Antibody variants against a bacterial mRNA interferase toxin

The target is the bacterial motility quorum-sensing regulator, or GCU-specific mRNA interferase toxin.

Target sequence: MEKNTPHCKLADVQGLARVGKIRITKSAVIGAAALGFGPAAIVETLMSLDRRDFRKSMTTYADHRVWQDVYCAATEAGMVYLKLTVVDDVLVVSFKEL

Starting antibody Fv, with heavy (HC) and light (LC) chains each numbered sequentially: VH: QVQLQESGPGLVKPSETLSLTCTVSGFSIKWLSWHWVRQAPGKGLEWLGVIRELGKTKYNTPFTSRLTISVDTSKNQFSLKLSSVTAADTAVYYCARYSPQLKHHWGQGTLVTVSS VL: EIVLTQSPDFQSVTPKEKVTITCRASQSVYRNLHWYQQKPDQSPKLLIKHADRLLSGIPSRFSGSGSGTDFTLTINSLEAEDAATYYCQQFQGFKATFGQGTKLEIK

Computed backbone of the complex, before any changes:
Amino acid sequence: MEKNTPHCKLADVQGLARVGKIRITKSAVIGAAALGFGPAAIVETLMSLDRRDFRKSMTTYADHRVWQDVYCAATEAGMVYLKLTVVDDVLVVSFKEL
Amino acid sequence: QVQLQESGPGLVKPSETLSLTCTVSGFSIKWLSWHWVRQAPGKGLEWLGVIRELGKTKYNTPFTSRLTISVDTSKNQFSLKLSSVTAADTAVYYCARYSPQLKHHWGQGTLVTVSS
Amino acid sequence: EIVLTQSPDFQSVTPKEKVTITCRASQSVYRNLHWYQQKPDQSPKLLIKHADRLLSGIPSRFSGSGSGTDFTLTINSLEAEDAATYYCQQFQGFKATFGQGTKLEIK
Repeated sequence: MEKNTPHCKLADVQGLARVGKIRITKSAVIGAAALGFGPAAIVETLMSLDRRDFRKSMTTYADHRVWQDVYCAATEAGMVYLKLTVVDDVLVVSFKEL
Repeated sequence: QVQLQESGPGLVKPSETLSLTCTVSGFSIKWLSWHWVRQAPGKGLEWLGVIRELGKTKYNTPFTSRLTISVDTSKNQFSLKLSSVTAADTAVYYCARYSPQLKHHWGQGTLVTVSS
Repeated sequence: EIVLTQSPDFQSVTPKEKVTITCRASQSVYRNLHWYQQKPDQSPKLLIKHADRLLSGIPSRFSGSGSGTDFTLTINSLEAEDAATYYCQQFQGFKATFGQGTKLEIK
């Protein structure tokens, strides 16, 4: 399922990341590394988002009650697809070339 | 607060190597990416290259044979070497840090003159 | 690879007038286009990021627009202090490109 509004408020997401409540999946780390980014750049990219970067929210295949917010961000590598959710902490699920 | 400062000789003889160092304070140089940009007198900004996390570099095409960018993490510095210089390499050289949050930090710039 | 072409190269303007500077990319850069101001003997200063996002501390008379290949920087009521050279800049593949610059002078 998809929707055109963020499931989590971006300000809340960035607030959690600011205090270190952020986790990054292996898939996101690998995707960032393929673009030439380390973990610091993933966090910096998340902190650089604004609401116009929002693209969609979508449910996972494994659990249709779990929503993930998709952003498209401008970076030194070009446009990046960033997918995140909140499970106590922010979880960066994907980070890859758009 | 992140600050960048260029240092090196202001005068370099033709055919020699131009060597500059950017000293970074307020942030570890091993993270994100670090750029060199130059500006010849009366001309526009010209991007030279970048050194990224893990020491990987990218250079502007005309400079690939003459340009080396390197990092010294123990001194929190990154450096530029441009070999076989001519008068065309006379410019103000800037070091800069880009971050995805676009908190751009530029050094003040240093003039390098290539002359006999 | 990506070429940024600014227009005009030079413009002499009267205070209080509206100024428009354009930047055209040779291929789409989406919104990954930034504007810098450079005053004589100073480092470049970022004014606008991502085509239209004004940085904190930059006067509201500055605005940006566009996406893809065609971008515009606008100064809605020119001040004397806005006399400077303006550059557009983009990133792709960790390579940066600058436009050739637009010099604004006060009449």

All structures and effects on binding described here are computed, so they are plausible guesses and not measurements.

In the HC Tyr98 to Asp variant, predicted recognition of the target is far poorer than in the starting design, our baseline. The tyrosine, in CDR-H3, rests against the target's Glu76. Aspartate replaces that packing with a negative charge beside another negative charge. The hydrogen bond from HC His35 to Glu76 also goes, as does the backbone bond between LC Gly93 and target Ala77. Repulsion and the missing ring probably both contribute.

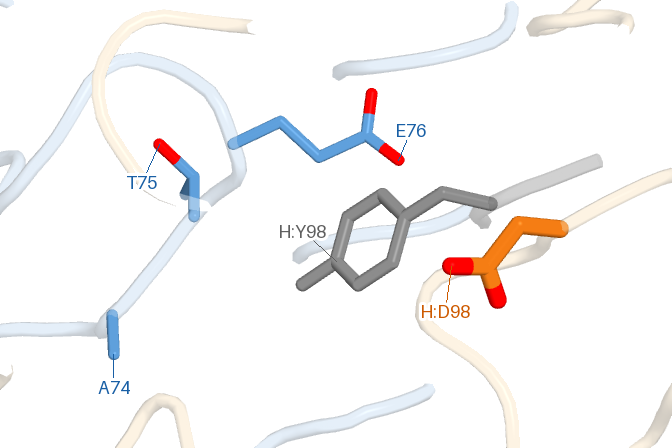
HC Tyr98 to Asp beside target Ala74, Thr75 and Glu76, with the old side chain gray, the new one orange and the target residues blue. In every panel, a dashed line is a polar contact in that particular model; the text follows the consensus of the predictions, so the two can differ.

The HC Pro100 to Thr variant is predicted to bind less strongly. This CDR-H3 proline lies against target Glu44. Threonine makes backbone hydrogen bonds to target Glu44 and Ser48 and touches Thr75, but HC Tyr98 comes away from target Glu76. Proline restricts the backbone, and the loop shape it supports may be worth more than the added bonds.

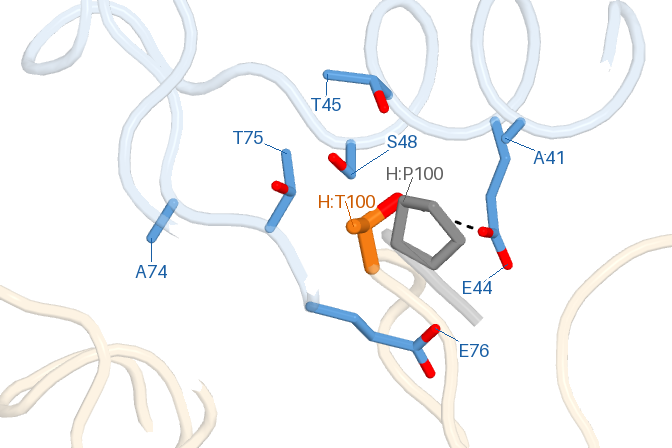
HC Pro100 to Thr, with target Glu44, Ser48, Thr75 and Glu76.

The predicted binding outcome for HC Gln101 to Arg, compared with the baseline, is a large loss. This CDR-H3 glutamine hydrogen-bonds to target Glu44 and fits against Glu44, Met47 and Ser48 along a helix. With arginine, the antibody cannot be placed reliably on the target. A positive charge near a glutamate sounds attractive, but the longer side chain may not fit where the amide does.

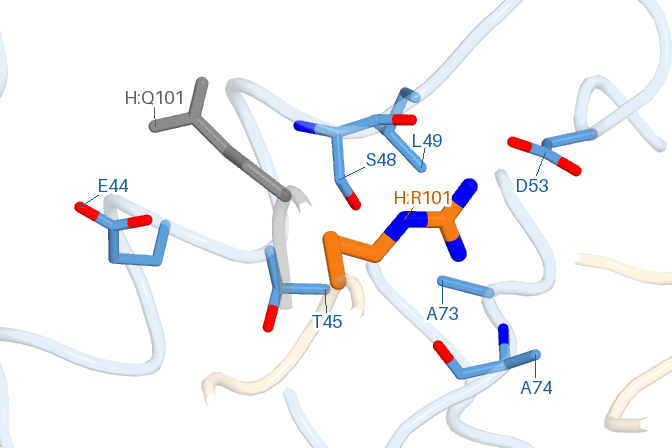
HC Gln101 to Arg, overlaid on the baseline pose near target Glu44 and Ser48.

There is reason to expect that LC Asn32 to His makes binding much weaker. The asparagine, in CDR-L1, sits against target Ala74 and hydrogen-bonds to the backbone of Thr75. The histidine variant has no dependable bound arrangement. A bond to the main chain demands a particular distance and angle, which the bulkier ring presumably cannot supply.

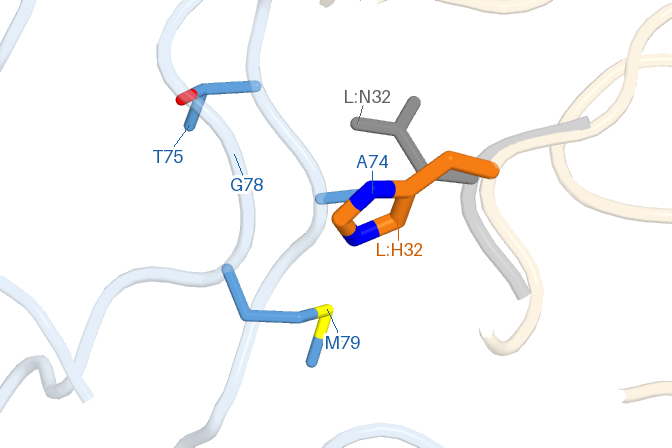
LC Asn32 to His, with target Ala74, Thr75 and Met79.

In the HC Tyr98 to Arg variant, modelled recognition is far poorer. Arginine could in principle pair with target Glu76, which the tyrosine contacts, yet no convincing complex emerges. Since both charges fare badly here, the position seems to need the neutral aromatic surface of tyrosine.

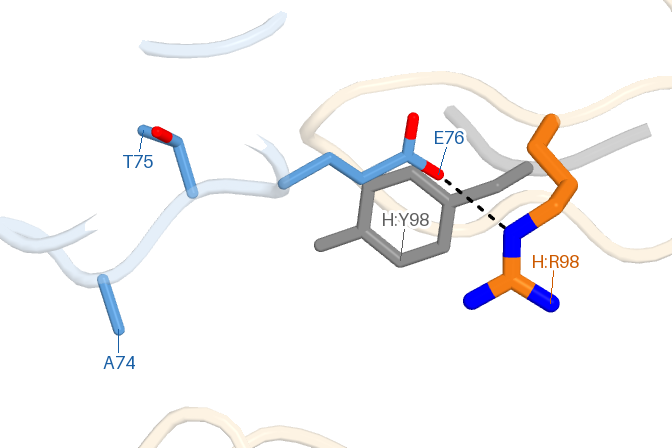
HC Tyr98 to Arg, with target Ala74, Thr75 and Glu76.

The HC Arg52 to Phe variant is predicted to bind more strongly. The arginine, in CDR-H2, only grazes target Leu35 and Gly36, whereas phenylalanine lies against two target loops, at Gly36 and Phe37 and at Glu76 and Ala77. Its neighbour HC Glu53 gains hydrogen bonds to the backbone of target Gly36 and Ala41, along with packing against Ala40. In exchange, HC His35 loses its bond to Glu76, LC Gly93 its bond to Ala77, and LC Phe94 its contact with Gly36. A hydrophobic side chain plausibly suits this largely nonpolar spot better than a charged one. This variant becomes the baseline.

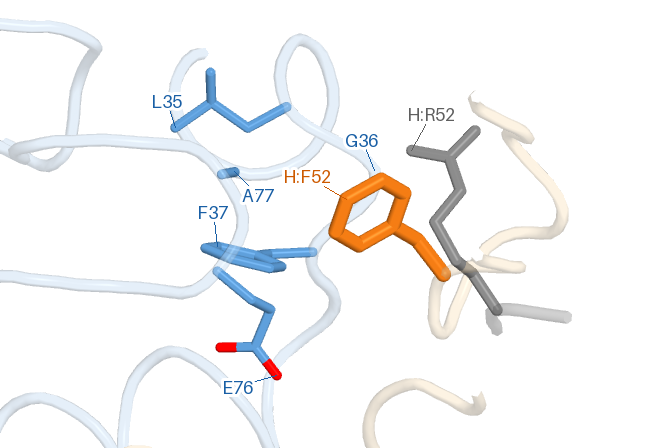
HC Arg52 to Phe, with target Gly36, Phe37, Glu76 and Ala77.

Against that baseline, the computed outcome for HC Ser99 to Phe is a wash. The CDR-H3 serine hydrogen-bonds to target Glu44, and the ring trades this for packing against Glu44, Thr45 and Glu76. HC His35 regains its bond to Glu76, while HC Phe52 loses touch with that residue. The exchanges appear to cancel, and serine stays.

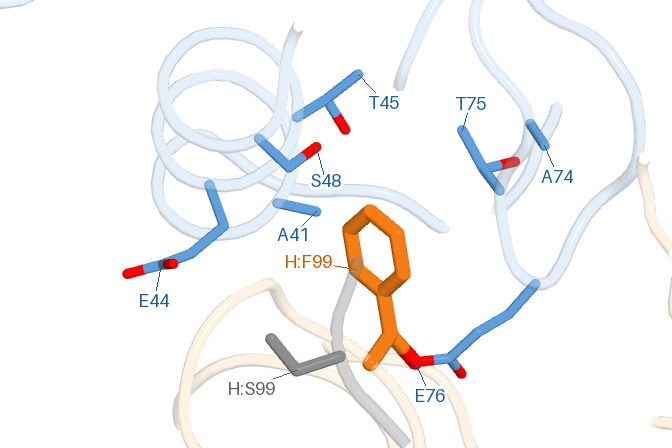
HC Ser99 to Phe, with target Glu44, Thr45 and Glu76.

We can expect HC Glu53 to Ser to make binding much weaker. This CDR-H2 glutamate lies over target Gly38 and Ala40 and hydrogen-bonds to the backbone of Gly38, Ala40 and Ala41, while its own backbone pairs with Gly36. The serine variant yields no trustworthy pose. A target helix begins here, and the exposed NH groups at the start of a helix are good partners for a carboxylate. Serine likely lacks both the reach and the charge to cap it.

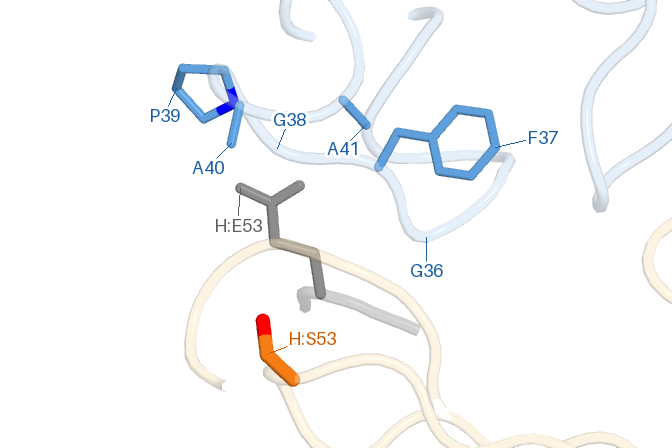
HC Glu53 to Ser, overlaid on the baseline pose near target Gly36, Gly38, Ala40 and Ala41.

In the LC Tyr30 to Arg variant, recognition is predicted to be far poorer. The CDR-L1 tyrosine leans on target Met79, and with arginine the position of the antibody becomes uncertain. Methionine packs well against aromatic rings, so a flexible, charged side chain is probably a poor substitute.

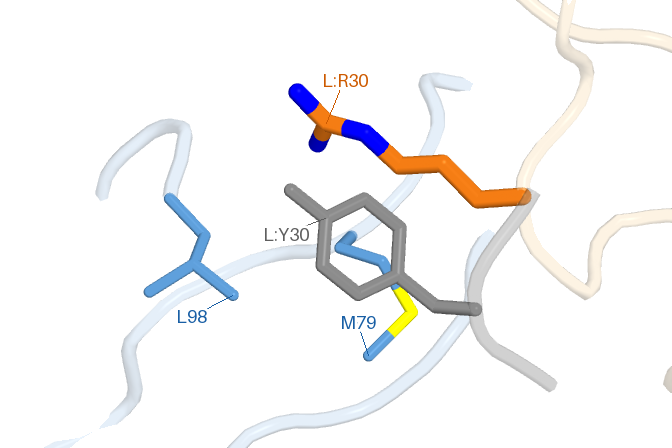
LC Tyr30 to Arg, with target Met79 and Leu98.

The LC Tyr30 to Phe variant is expected to bind about as strongly as the baseline. The ring still meets target Met79, although neighbouring LC Arg31 loses its salt bridge to target Asp53 and comes near the like charge of target Arg52. Taken with the arginine result, this suggests that the ring matters and the hydroxyl is dispensable. The baseline keeps tyrosine.

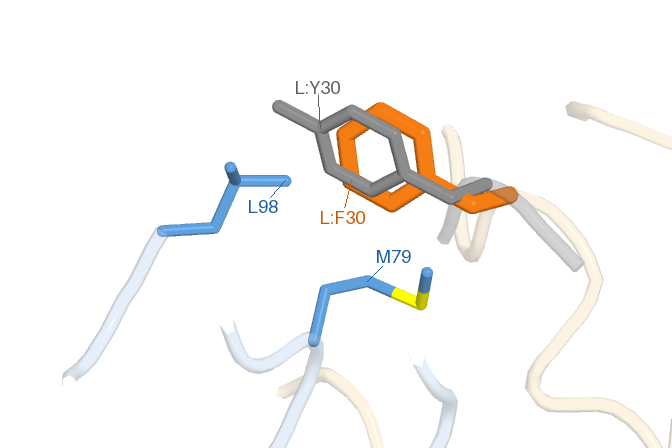
LC Tyr30 to Phe, with target Met79 and Leu98.

For HC Glu53 to Asn, the predicted outcome relative to the baseline is a large loss. Asparagine merely brushes target Gly36 and makes none of the glutamate's hydrogen bonds. The antibody shifts, with HC Phe52 leaving target Phe37 and Glu76, and HC Leu54 leaving Ala33. New contacts from HC Trp31 to target Pro39, HC His35 to Glu76 and LC Arg53 to target Arg52 do not compensate. As with serine, a shorter, neutral side chain seems unable to hold the start of the helix.

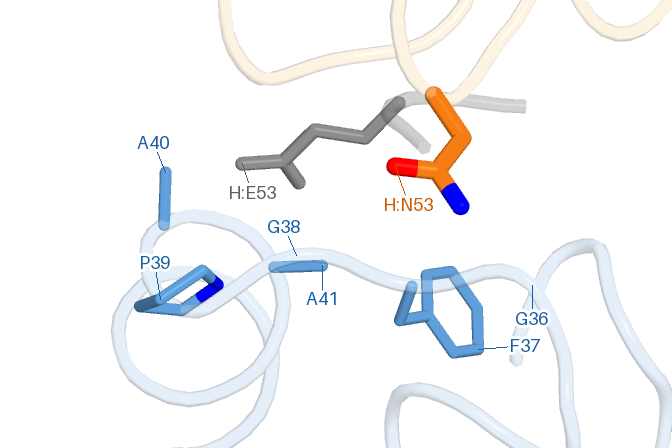
HC Glu53 to Asn, with the target stretch from Gly36 to Ala41.

There is reason to expect that LC Asn32 to Arg weakens binding greatly. The asparagine's close fit against target Ala74 and the Thr75 backbone gives way to a complex with no well-defined pose. Histidine and arginine are both larger than asparagine, which points to limited room at this position.

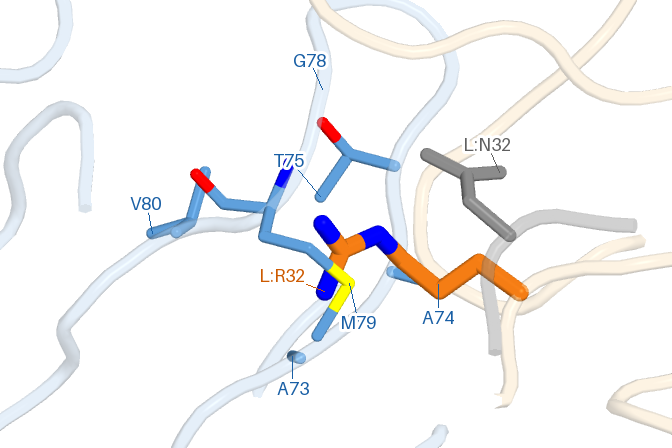
LC Asn32 to Arg, overlaid on the baseline pose near target Ala74, Thr75 and Met79.

In the HC Phe52 to Met variant, predicted recognition is intact. Methionine only skims target Gly36, giving up the ring's broad packing, and HC Glu53 and Leu54 lose their backbone bonds to Gly36, with Leu54 also losing its packing there. Meanwhile the contacts of HC His35 with target Glu76, LC Gly93 with Ala77 and LC Phe94 with Gly36 return. The earlier gain may therefore owe as much to removing arginine as to adding a ring. Phenylalanine is retained.

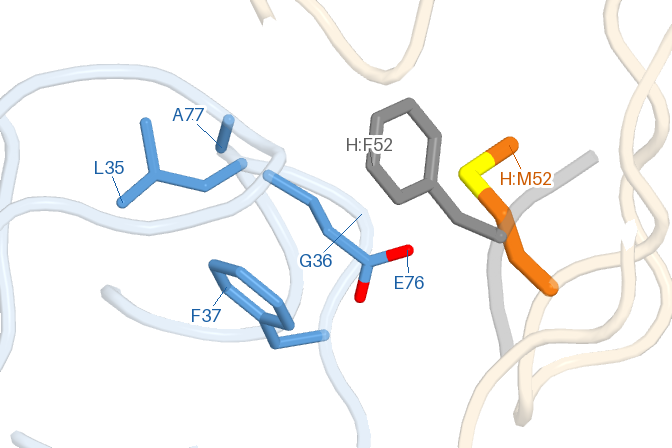
HC Phe52 to Met, with target Gly36, Phe37, Glu76 and Ala77.

The HC Lys58 to Phe variant is predicted to bind much less strongly. This CDR-H2 lysine hardly reaches target Ala77, and phenylalanine finds no consistent partner on the target. Elsewhere, HC Glu53 and Leu54 lose their backbone bonds to target Gly36, and LC Gln92 its bond to the Met79 backbone, while LC Phe94 picks up target Leu35 and Ala77. The damage looks indirect, and the contacts do not fully explain its size.

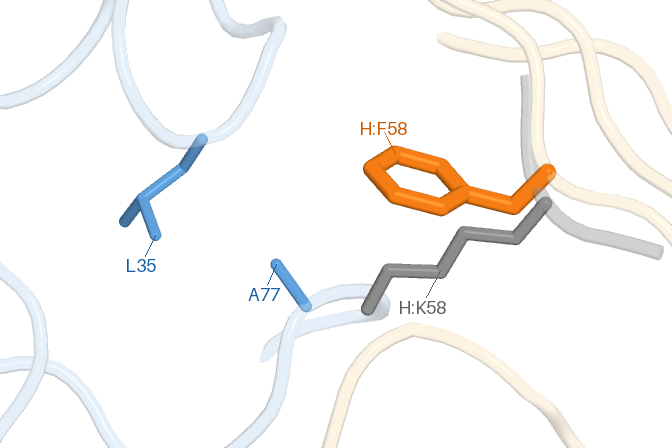
HC Lys58 to Phe, with target Leu35 and Ala77.

The modelled binding outcome for LC Phe94 to Gly, set against the baseline, is a gain. This CDR-L3 phenylalanine touched target Gly36, Phe37, Glu76 and Ala77 in the starting design, but HC Phe52 now covers those residues and LC Phe94 has no stable contact. Glycine forms a backbone-to-backbone hydrogen bond with target Ala77, and LC Phe91 adds packing against Thr75, although LC Gln92 loses its bond to the Met79 backbone. Removing a redundant ring may let the loop settle against the target. The mutation joins HC Phe52 in the baseline.

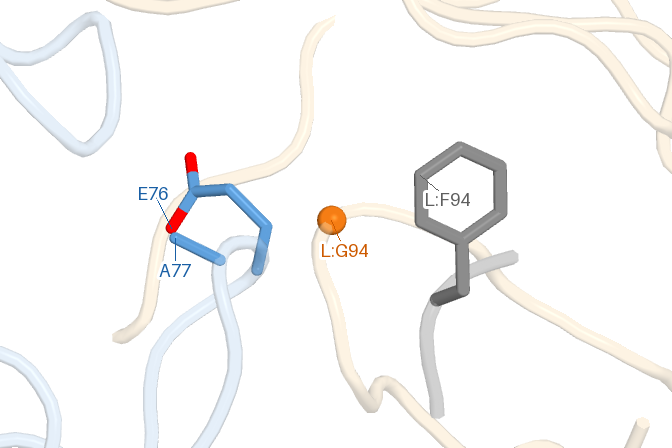
LC Phe94 to Gly near target Glu76 and Ala77, with the preceding binder overlaid on the variant's pose.

We can expect LC Phe91 to Ile to make binding much weaker. The CDR-L3 ring spans target Thr75 and Glu76, while isoleucine reaches only Glu76. Across the interface, HC Ser33 loses its hydrogen bond to Glu76 and HC Leu32 its contact with target Ala41. Hydrophobicity alone seems insufficient, and the broad, flat ring may help seat both chains.

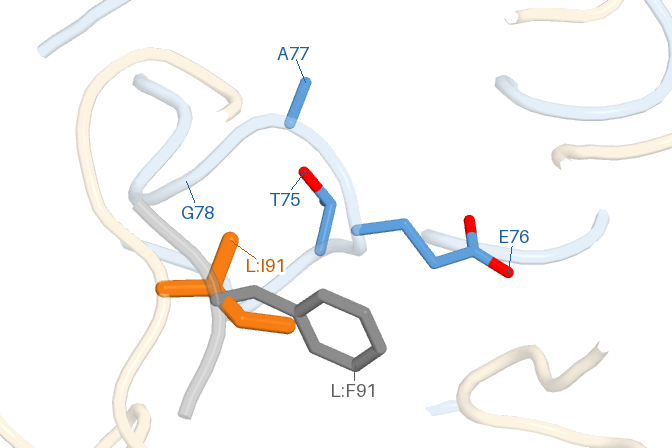
LC Phe91 to Ile, with target Thr75, Glu76 and Ala77.

In the HC Ile29 to Val variant, predicted recognition is better. Neither residue at this CDR-H1 position makes lasting contact with the target, so the contacts do not explain the result. A smaller side chain might adjust the loop that carries HC Trp31, Leu32 and Ser33, but that is conjecture. The mutation is carried forward.

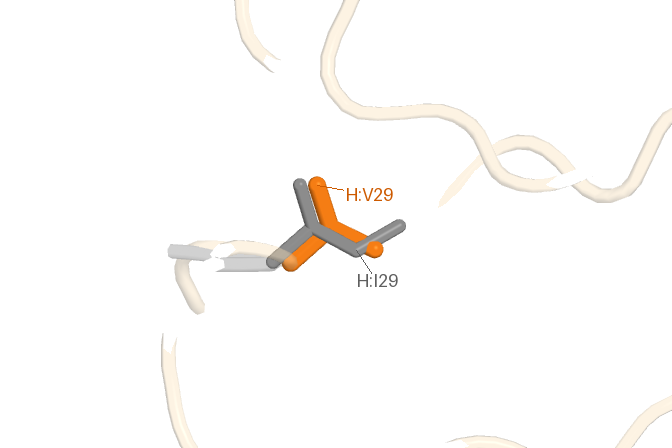
HC Ile29 to Val, with no target residue near enough to be drawn.

The best design overall combines HC Ile29 to Val, HC Arg52 to Phe and LC Phe94 to Gly. It is predicted to bind far better than the starting design, and its interface is modelled with confidence.

Final sequence: VH: QVQLQESGPGLVKPSETLSLTCTVSGFSVKWLSWHWVRQAPGKGLEWLGVIFELGKTKYNTPFTSRLTISVDTSKNQFSLKLSSVTAADTAVYYCARYSPQLKHHWGQGTLVTVSS VL: EIVLTQSPDFQSVTPKEKVTITCRASQSVYRNLHWYQQKPDQSPKLLIKHADRLLSGIPSRFSGSGSGTDFTLTINSLEAEDAATYYCQQFQGGKATFGQGTKLEIK

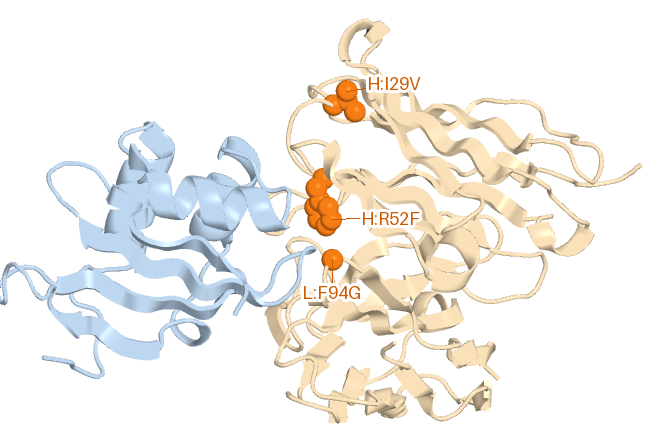
The whole final complex, with the target pale blue, the binder pale orange and the side chains that differ from the start as orange spheres.

The predictions favor a binder that holds the target's loop from Gly36 to Gly38, the helix that follows it, and the segment from Ala74 to Met79. On the heavy chain, they favor glutamate at HC 53 to cap the helix and a hydrophobic residue, phenylalanine or methionine, at HC 52. Proline at HC 100 and glutamine at HC 101 suit the helix face around target Glu44, while HC 99 accepts serine or phenylalanine. Around target Glu76, the preferred arrangement has aromatic rings at HC 98 and LC 91 and a hydrogen bond from HC Ser33. The light chain also does best with a compact asparagine at LC 32 for the Thr75 backbone and an aromatic ring at LC 30 for Met79. With HC Phe52 in place, glycine is favored at LC 94, and valine at HC 29 helps without touching the target.

The predictions disfavor shorter, neutral residues at HC 53, either charge at HC 98, threonine at HC 100, larger side chains at LC 32, loss of the ring at LC 30 or LC 91, and phenylalanine at HC 58. Although the site contains acidic residues, every arginine introduced is predicted to weaken binding sharply, so close fit and hydrogen bonds to the target's backbone look like better guides here than added positive charge.